How do you grip a helical surface where greasy patches lie right beside charged side chains? The site on FliT, a flagellar protein from Zobellella denitrificans, mixes leucines, an isoleucine and a phenylalanine with arginines, lysines and glutamates. A binder has to cover the nonpolar parts while leaving the charges a partner or access to water.

The target sequence: MSHLARLLELDQELLAIFEQPEQLDEAALNTRLEERGALLQAVIAEANISPEQAQALVDRSRALKQGAEQARARLAERLATMKKGQASARAYNQVKQQE

The starting design, a 94-residue minibinder: PPPSVRERRERLARELAASRGDDSPAARRIRRLFYSIDFRGLPAELAEEIERLERLVAGNPPSPAERERLRASREARRRALREEYDALEALERD

Predicted starting complex, target first:
């Protein structure tokens, strides 16, 4: 399997993980990120990717960043619910919505 | 009869504990995941990766000196995140 094909496969797996962040295994995340970093380095070092392939890497990295940010926002929301209870989070949201 | 000093201190301790949030195993797991070094730092690392790739698309790849500076900056950020994570772990243990 080519470096680009494996990199795409890893990115798709990471995006799926970010859809269910409460089930995220930190060790499995780290392993995938390490392999991804090595594959990306190898792809860049080959210096034969087309401009279209390079743009696809940019676009996918943006999708991963957005996915990670959304996953973290969901965890933050759950922590806020657990920290002070549902009532405090709902009171804040209700005041904000009624502006 | 008025509450004792011990009773007032216990009430204050419960109120402070409640303001810290849910201490269940599920809440602890989500908190540790949210503050994990690799997941917490990931958006910043991807932002740097996007910048690097965009420079490659534009035909302006980072110089070796720029790459070393970025590597050092990433290491410093990861070290700071580790220190914060360890401090949170110590507080939860206490």

Every structure and binding verdict here is computed, and none is measured. Edits always refer to the binder, and each design is built on the running best and compared with it.

## Design 1

Would R31D/F34I/L46A/E49R count as affinity maturation?

Prediction: No, it erodes affinity severely.

In the starting binder, R31 and F34 of helix 2 touch the target's L79, with F34 also covering R72, L75 and A76. On helix 3, L46 meets the target's L64 and K65, while E49 forms a salt bridge with its R36. Shrinking two hydrophobes and reversing two charges leaves no reliable bound model, so blame cannot be assigned.

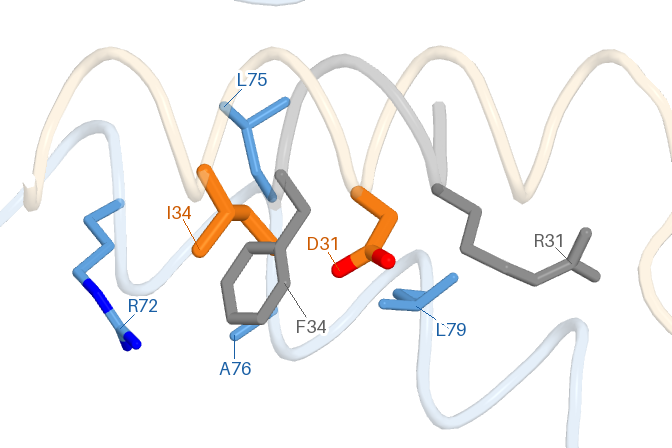
F34I and R31D beside the target's R72, L75, A76 and L79, with old side chains gray, new ones orange and target residues blue. Each close-up shows one of several predicted models, with close polar atoms joined by dashes; some don't hold up in repeat predictions, and the text doesn't count them.

## Design 2

Does the R40Y variant retain less affinity than the running best?

Prediction: Yes, it retains less.

R40, on binder helix 3, lies against the target's R72, whereas tyrosine finds no lasting partner. The backbone hydrogen bond from binder F34 to that arginine also disappears. Despite its like charge, R40 may help hold this region in place.

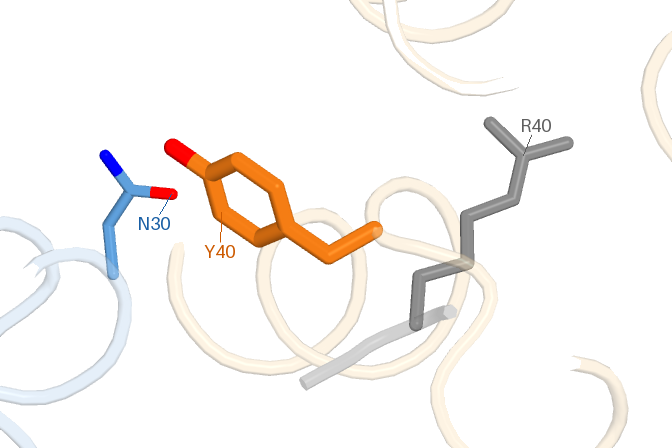
R40Y near the target's N30, with the old binder overlaid on the new pose.

## Design 3

How would binding shift with D38Y/L46F/L53V/E54Q?

Prediction: It would likely weaken.

All four sit on helix 3. F46 reaches further, adding the target's F18 and R36, and V53 trades the target's I44 for A54. But Y38 gives up a hydrogen bond to the target's N30, Q54 cannot keep the salt bridge to its R62, and the binder moves. Those losses may outweigh the larger hydrophobe.

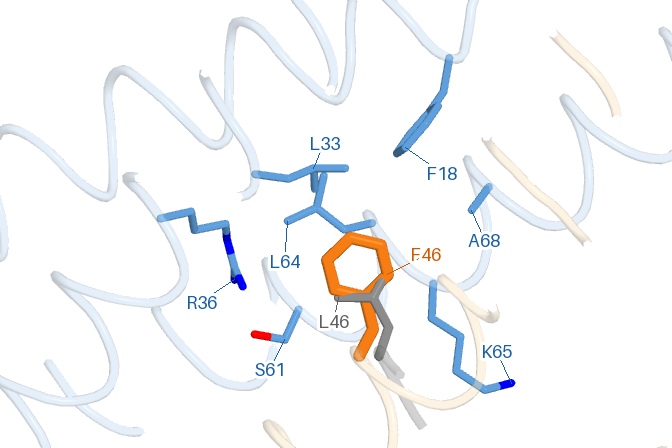
L46F among the target's F18, L33, R36, L64 and K65.

## Design 4

Does I37K strengthen the binder's hold?

Prediction: No, binding stays roughly where it was.

I37, on helix 3, only grazes the target's E26, and lysine forms no steady salt bridge in its place. Binder S36 gains a hydrogen bond to that glutamate as binder D38 loses its bond to the target's N30. Position 37 seems peripheral.

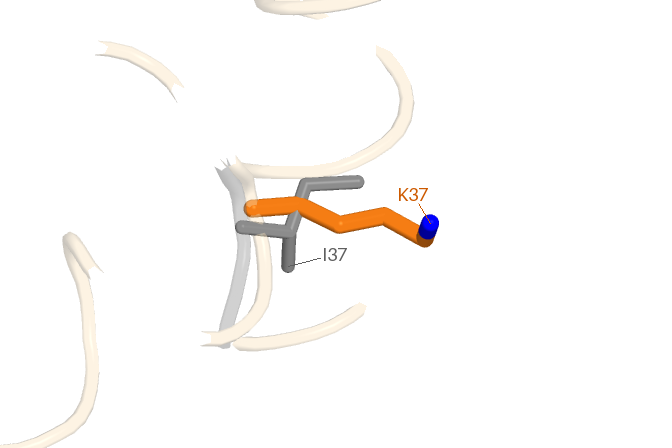
I37K, with no target residue close enough to draw.

## Design 5

Does R20H/L42F/I50H/E54I compromise binding?

Prediction: Yes, severely.

Binder R20 is a loop residue without a partner, but the others line helix 3. L42 nestles against the target's F18, L33 and A68, I50 lies along its S61, R62 and K65, and E54 pairs with its R62. No trustworthy complex emerges. Crowding by the new rings and the missing salt bridge are both plausible causes.

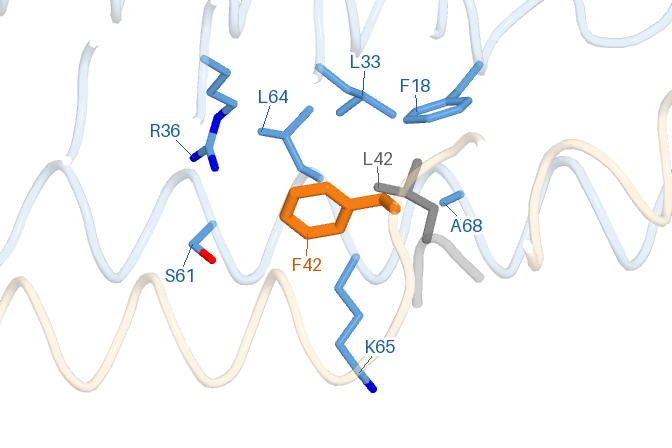
L42F among the target's F18, L33, L64 and A68.

## Design 6

Would D22F/R29A/F39V/E54G mature affinity?

Prediction: No, affinity drops sharply.

F39, on binder helix 3, fills a largely nonpolar pocket formed by the target's F18, L24, L29, A71, R72 and L75. Valine probably cannot fill it. The other edits remove helix 2's R29 hydrogen bonds to the target backbone, replace a loop contact with the target's M82 and delete the acid facing its R62. The model cannot place this variant with confidence.

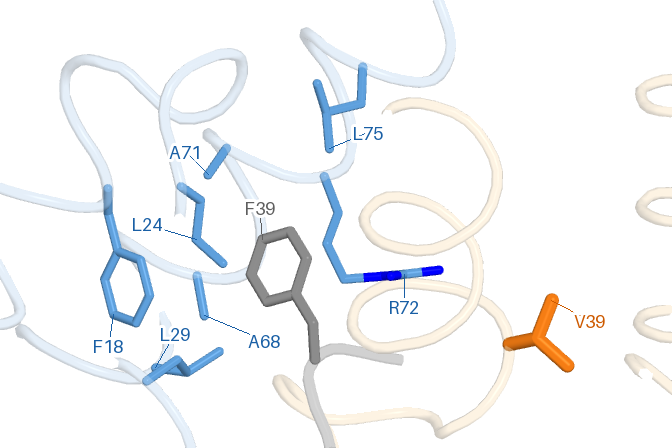
F39V by the target's F18, L24, L29 and L75, with the variant overlaid on the earlier pose.

## Design 7

Does the R52F variant retain less affinity than the running best?

Prediction: No, it holds more.

R52, on helix 3, hydrogen-bonds to the target's Q41. Phenylalanine gives that up to rest on the target's I44, and binder L53, V57 and P61 pick up contacts nearby. Covering a nonpolar side chain is probably worth more here than a hydrogen bond that competes with water. R52F joins the running best.

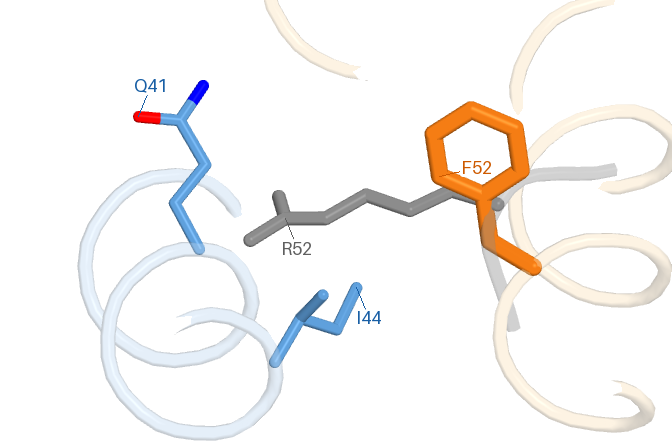
R52F beside the target's Q41 and I44.

## Design 8

How would binding shift with R6K/L33Y/F39A/L42Y?

Prediction: It would likely weaken.

A39 vacates the pocket around the target's F18, L29 and L75. As the binder repositions, Y33 moves in from helix 2 and hydrogen-bonds to the backbone of the target's A68. Y42 keeps only the target's L33, and K6, on helix 1, stays clear of the interface. The substitute ring apparently does not make up for the combined disruption.

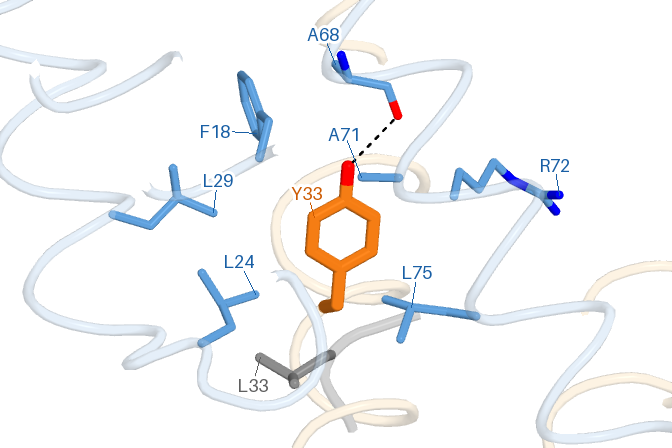
L33Y among the target's F18, L24, L29, A68, R72 and L75.

## Design 9

Does A26L/A27S/L33I/R40Y strengthen the binder's hold?

Prediction: No, binding gets weaker.

On helix 2, L26 reaches the target's M82 while S27 nearly lets go of it, and I33 exchanges the target's E26 for L75. Y40 again leaves the target's R72, and binder F34 again loses its backbone hydrogen bond. R40Y is a reasonable suspect, given its earlier result alone.

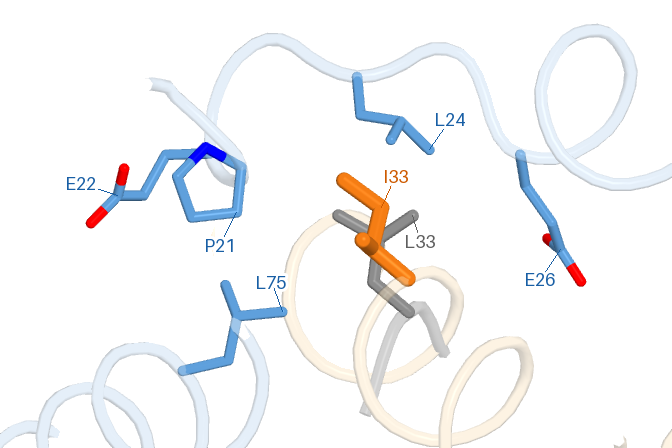
L33I near the target's L24, E26 and L75.

## Design 10

Does E75R compromise binding?

Prediction: No, binding is essentially intact.

Position 75 is on binder helix 4, and neither side chain engages the target. With no partner to attract or repel, the charge reversal seems to matter little.

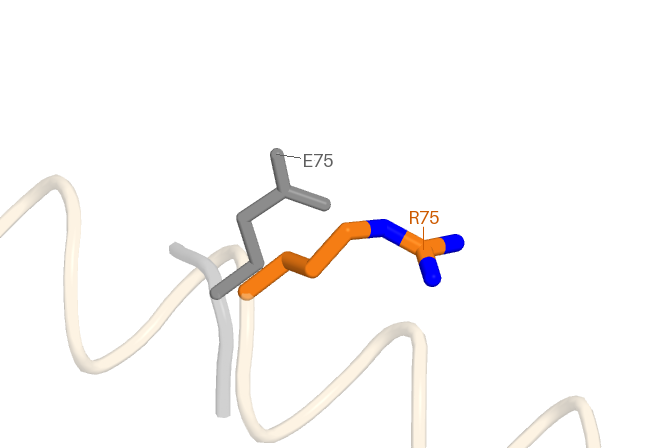
E75R, with no target residue close enough to draw.

## Design 11

Would S36D/F39A/E54R/N60S count as affinity maturation?

Prediction: No, it erodes affinity severely.

Loop residue D36 puts an acid beside the target's E26, and R54 turns the salt bridge with the target's R62 into a like-charge pairing. A39 withdraws from its pocket, loop residue S60 makes no contact, and the binder shifts. Repulsion and lost burial probably add up.

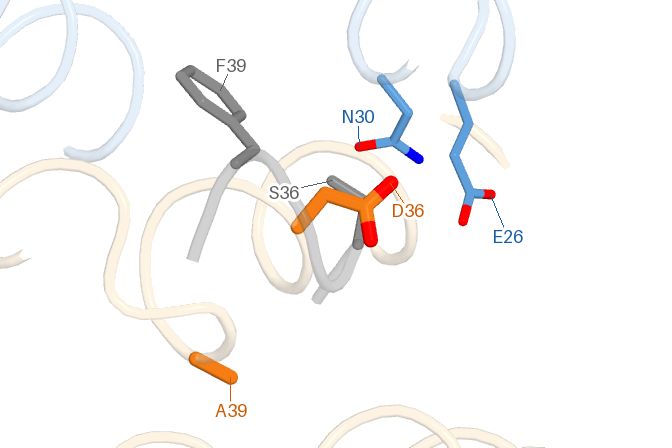
F39A and S36D with the target's E26 and N30, the old binder overlaid on the new pose.

## Design 12

Does the R32H/F34Q/L56V/L91Y variant retain less affinity than the running best?

Prediction: Yes, it retains less.

On helix 2, Q34 keeps the target's L75 and A76 but loses R72 and L79, and H32 drops a faint contact with the target's E26. V56 on helix 3 no longer reaches the target's A47, while Y91 on helix 4 has no partner. The binder moves, and reduced nonpolar coverage is a plausible cost.

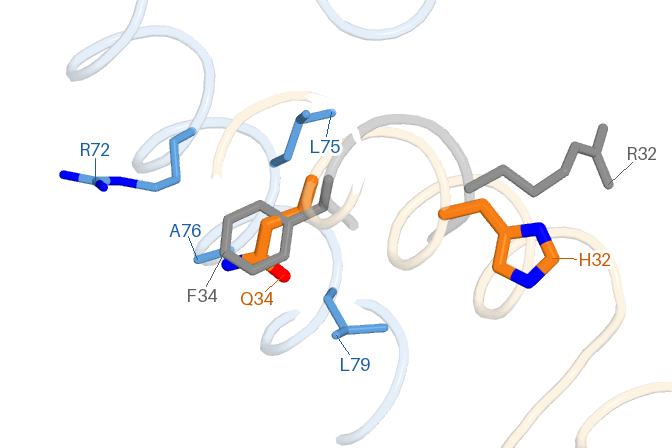
F34Q and R32H, shown with the target's R72, L75, A76 and L79.

## Design 13

How would binding shift with R6A/I30P/E54G/L56P?

Prediction: It would likely weaken a great deal.

Binder I30 normally sits against the target's L75, R78, L79 and M82, and L56 against its I44 and A47. Proline lacks the backbone NH a helix needs, so these edits may distort helices 2 and 3. G54 also forfeits a salt bridge, while position 6 had no contact to lose. No dependable bound structure results.

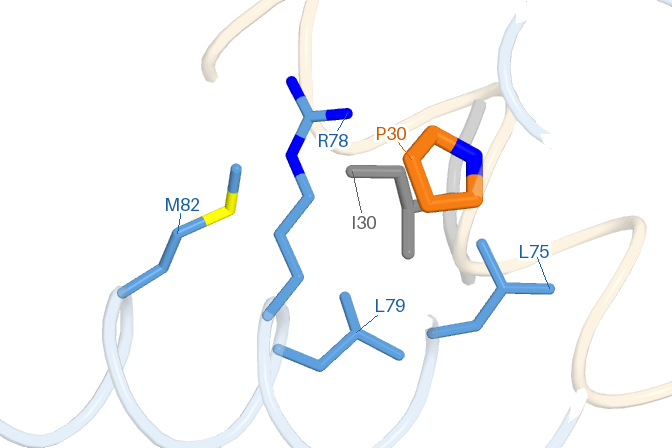
I30P beside the target's L75, R78, L79 and M82.

## Design 14

Does L53I strengthen the binder's hold?

Prediction: No, binding gets much weaker.

This helix 3 leucine touches the target's L40, I44 and L57. Isoleucine leaves I44 for the target's A54 and V58, and far along the interface binder F34 and D38 lose hydrogen bonds. A change in shape may alter how the helix sits, but the local contacts do not explain so large a drop.

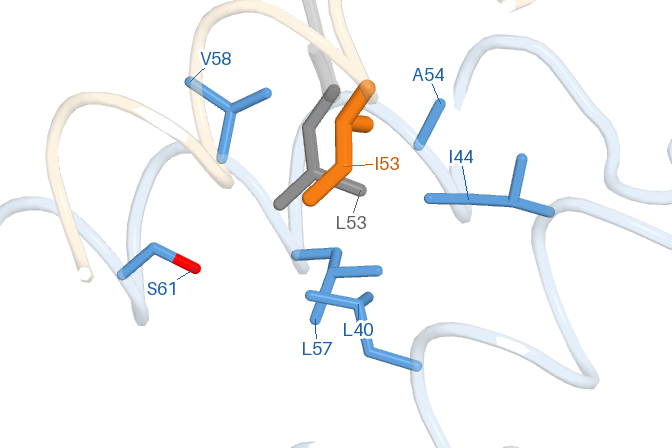
L53I among the target's L40, I44, A54, L57 and V58.

## Design 15

Does G21L/R29V/I50V/L56K compromise binding?

Prediction: Yes, severely.

V29 cannot make the hydrogen bond that R29 gave to the backbone of the target's E22. K56 adds backbone bonds to the target's I44 and E46, yet binder V57, P61 and R67 lose contacts nearby. V50 keeps its partners, and loop residue L21 has none. Losing R29 and bringing charge to a nonpolar patch may both hurt.

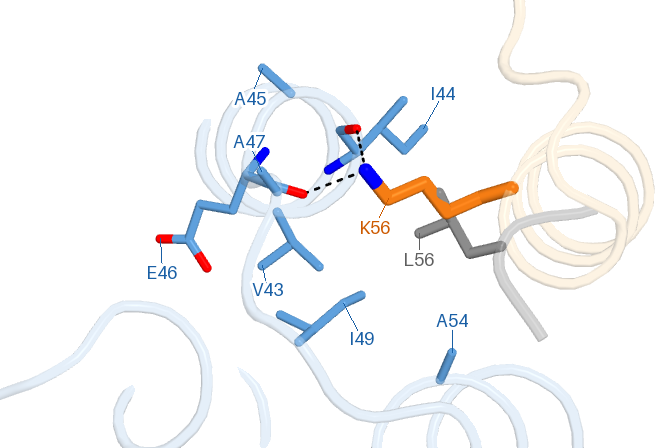
L56K near the target's I44, E46, A47 and I49.

## Design 16

Would S19D/A27V/A47E/L53V mature affinity?

Prediction: No, affinity stays about flat.

D19 on helix 1 and E47 on helix 3 touch the target's K83 and K65 respectively, though neither forms a salt bridge. V27 extends to the target's Q86, and binder D23 gains polar contacts there. V53 leaves the target's L40 and I44 for A54 and V58. Gains may offset losses, and a β-branched residue at 53 is evidently not always damaging.

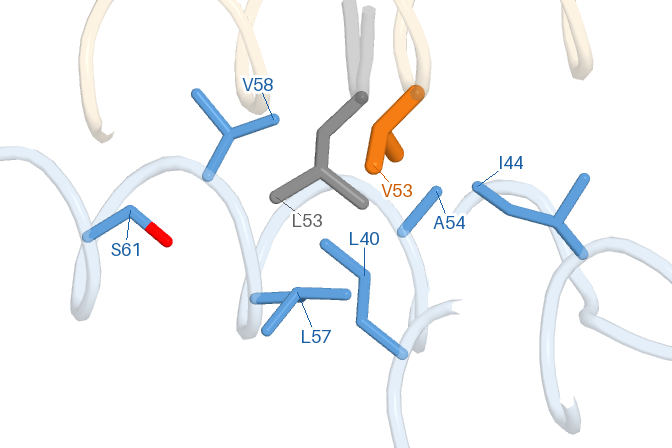
L53V among the target's L40, I44, A54, L57 and V58.

## Design 17

Does the A13E/D23S/R79A/A87L variant retain less affinity than the running best?

Prediction: No, it holds more.

These positions lie in helix 1, the loop after it and helix 4, and none holds a lasting target contact before or after. The only contact change is that binder D38 loses its hydrogen bond to the target's N30, so contacts do not explain the gain. An effect on the binder's own fold is possible. All four edits join the running best.

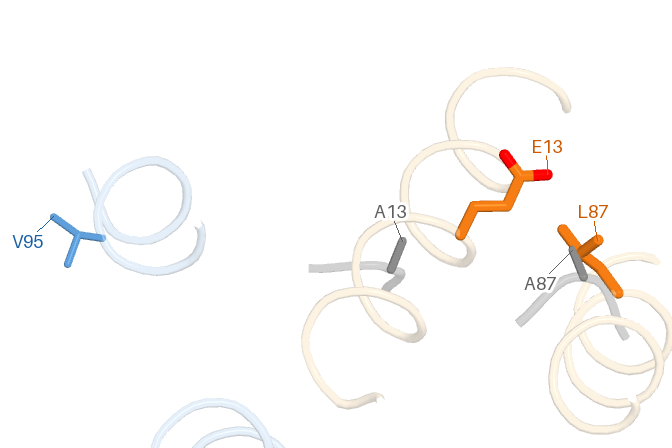
A13E and A87L, shown with the target's V95.

## What FliT wants from a binder

The overall best carries A13E/D23S/R52F/R79A/A87L and is predicted to bind far better than the start, with a confidently modelled interface.

Its sequence: PPPSVRERRERLERELAASRGDSSPAARRIRRLFYSIDFRGLPAELAEEIEFLERLVAGNPPSPAERERLRASREARRAALREEYDLLEALERD

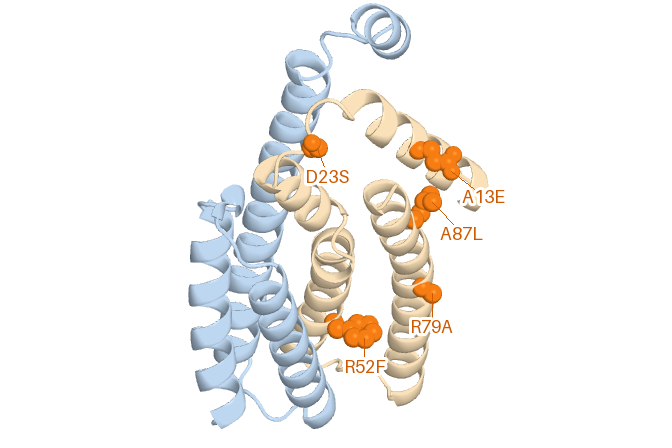
The whole final complex, with the target pale blue, the binder pale orange and side chains that differ from the start as orange spheres.

The predictions favor a nonpolar stripe along binder helices 2 and 3. I30 and F34 cover the target's L75 and L79, F39 and L42 surround its F18, and L46 and I50 continue along its L64, K65 and R62. Then F52, L53 and L56 gather around the target's I44. Single edits support phenylalanine over arginine at 52 and leucine over isoleucine at 53, while support for the rest comes from contacts and combined edits.

At the edges, the predictions favor keeping binder R29 for the target's backbone, R40 beside its R72, and the acids E49 and E54 opposite its R36 and R62. The backbone hydrogen bond between binder F34 and the target's R72 is repeatedly missing from designs predicted to be weaker, whereas the bond from binder D38 to the target's N30 looks dispensable. Binder positions 37 and 75 tolerate the positive charges tried.

The predictions argue against shrinking the rings at binder positions 34 and 39, placing prolines in the contact helices, and turning salt bridges into like-charge pairs.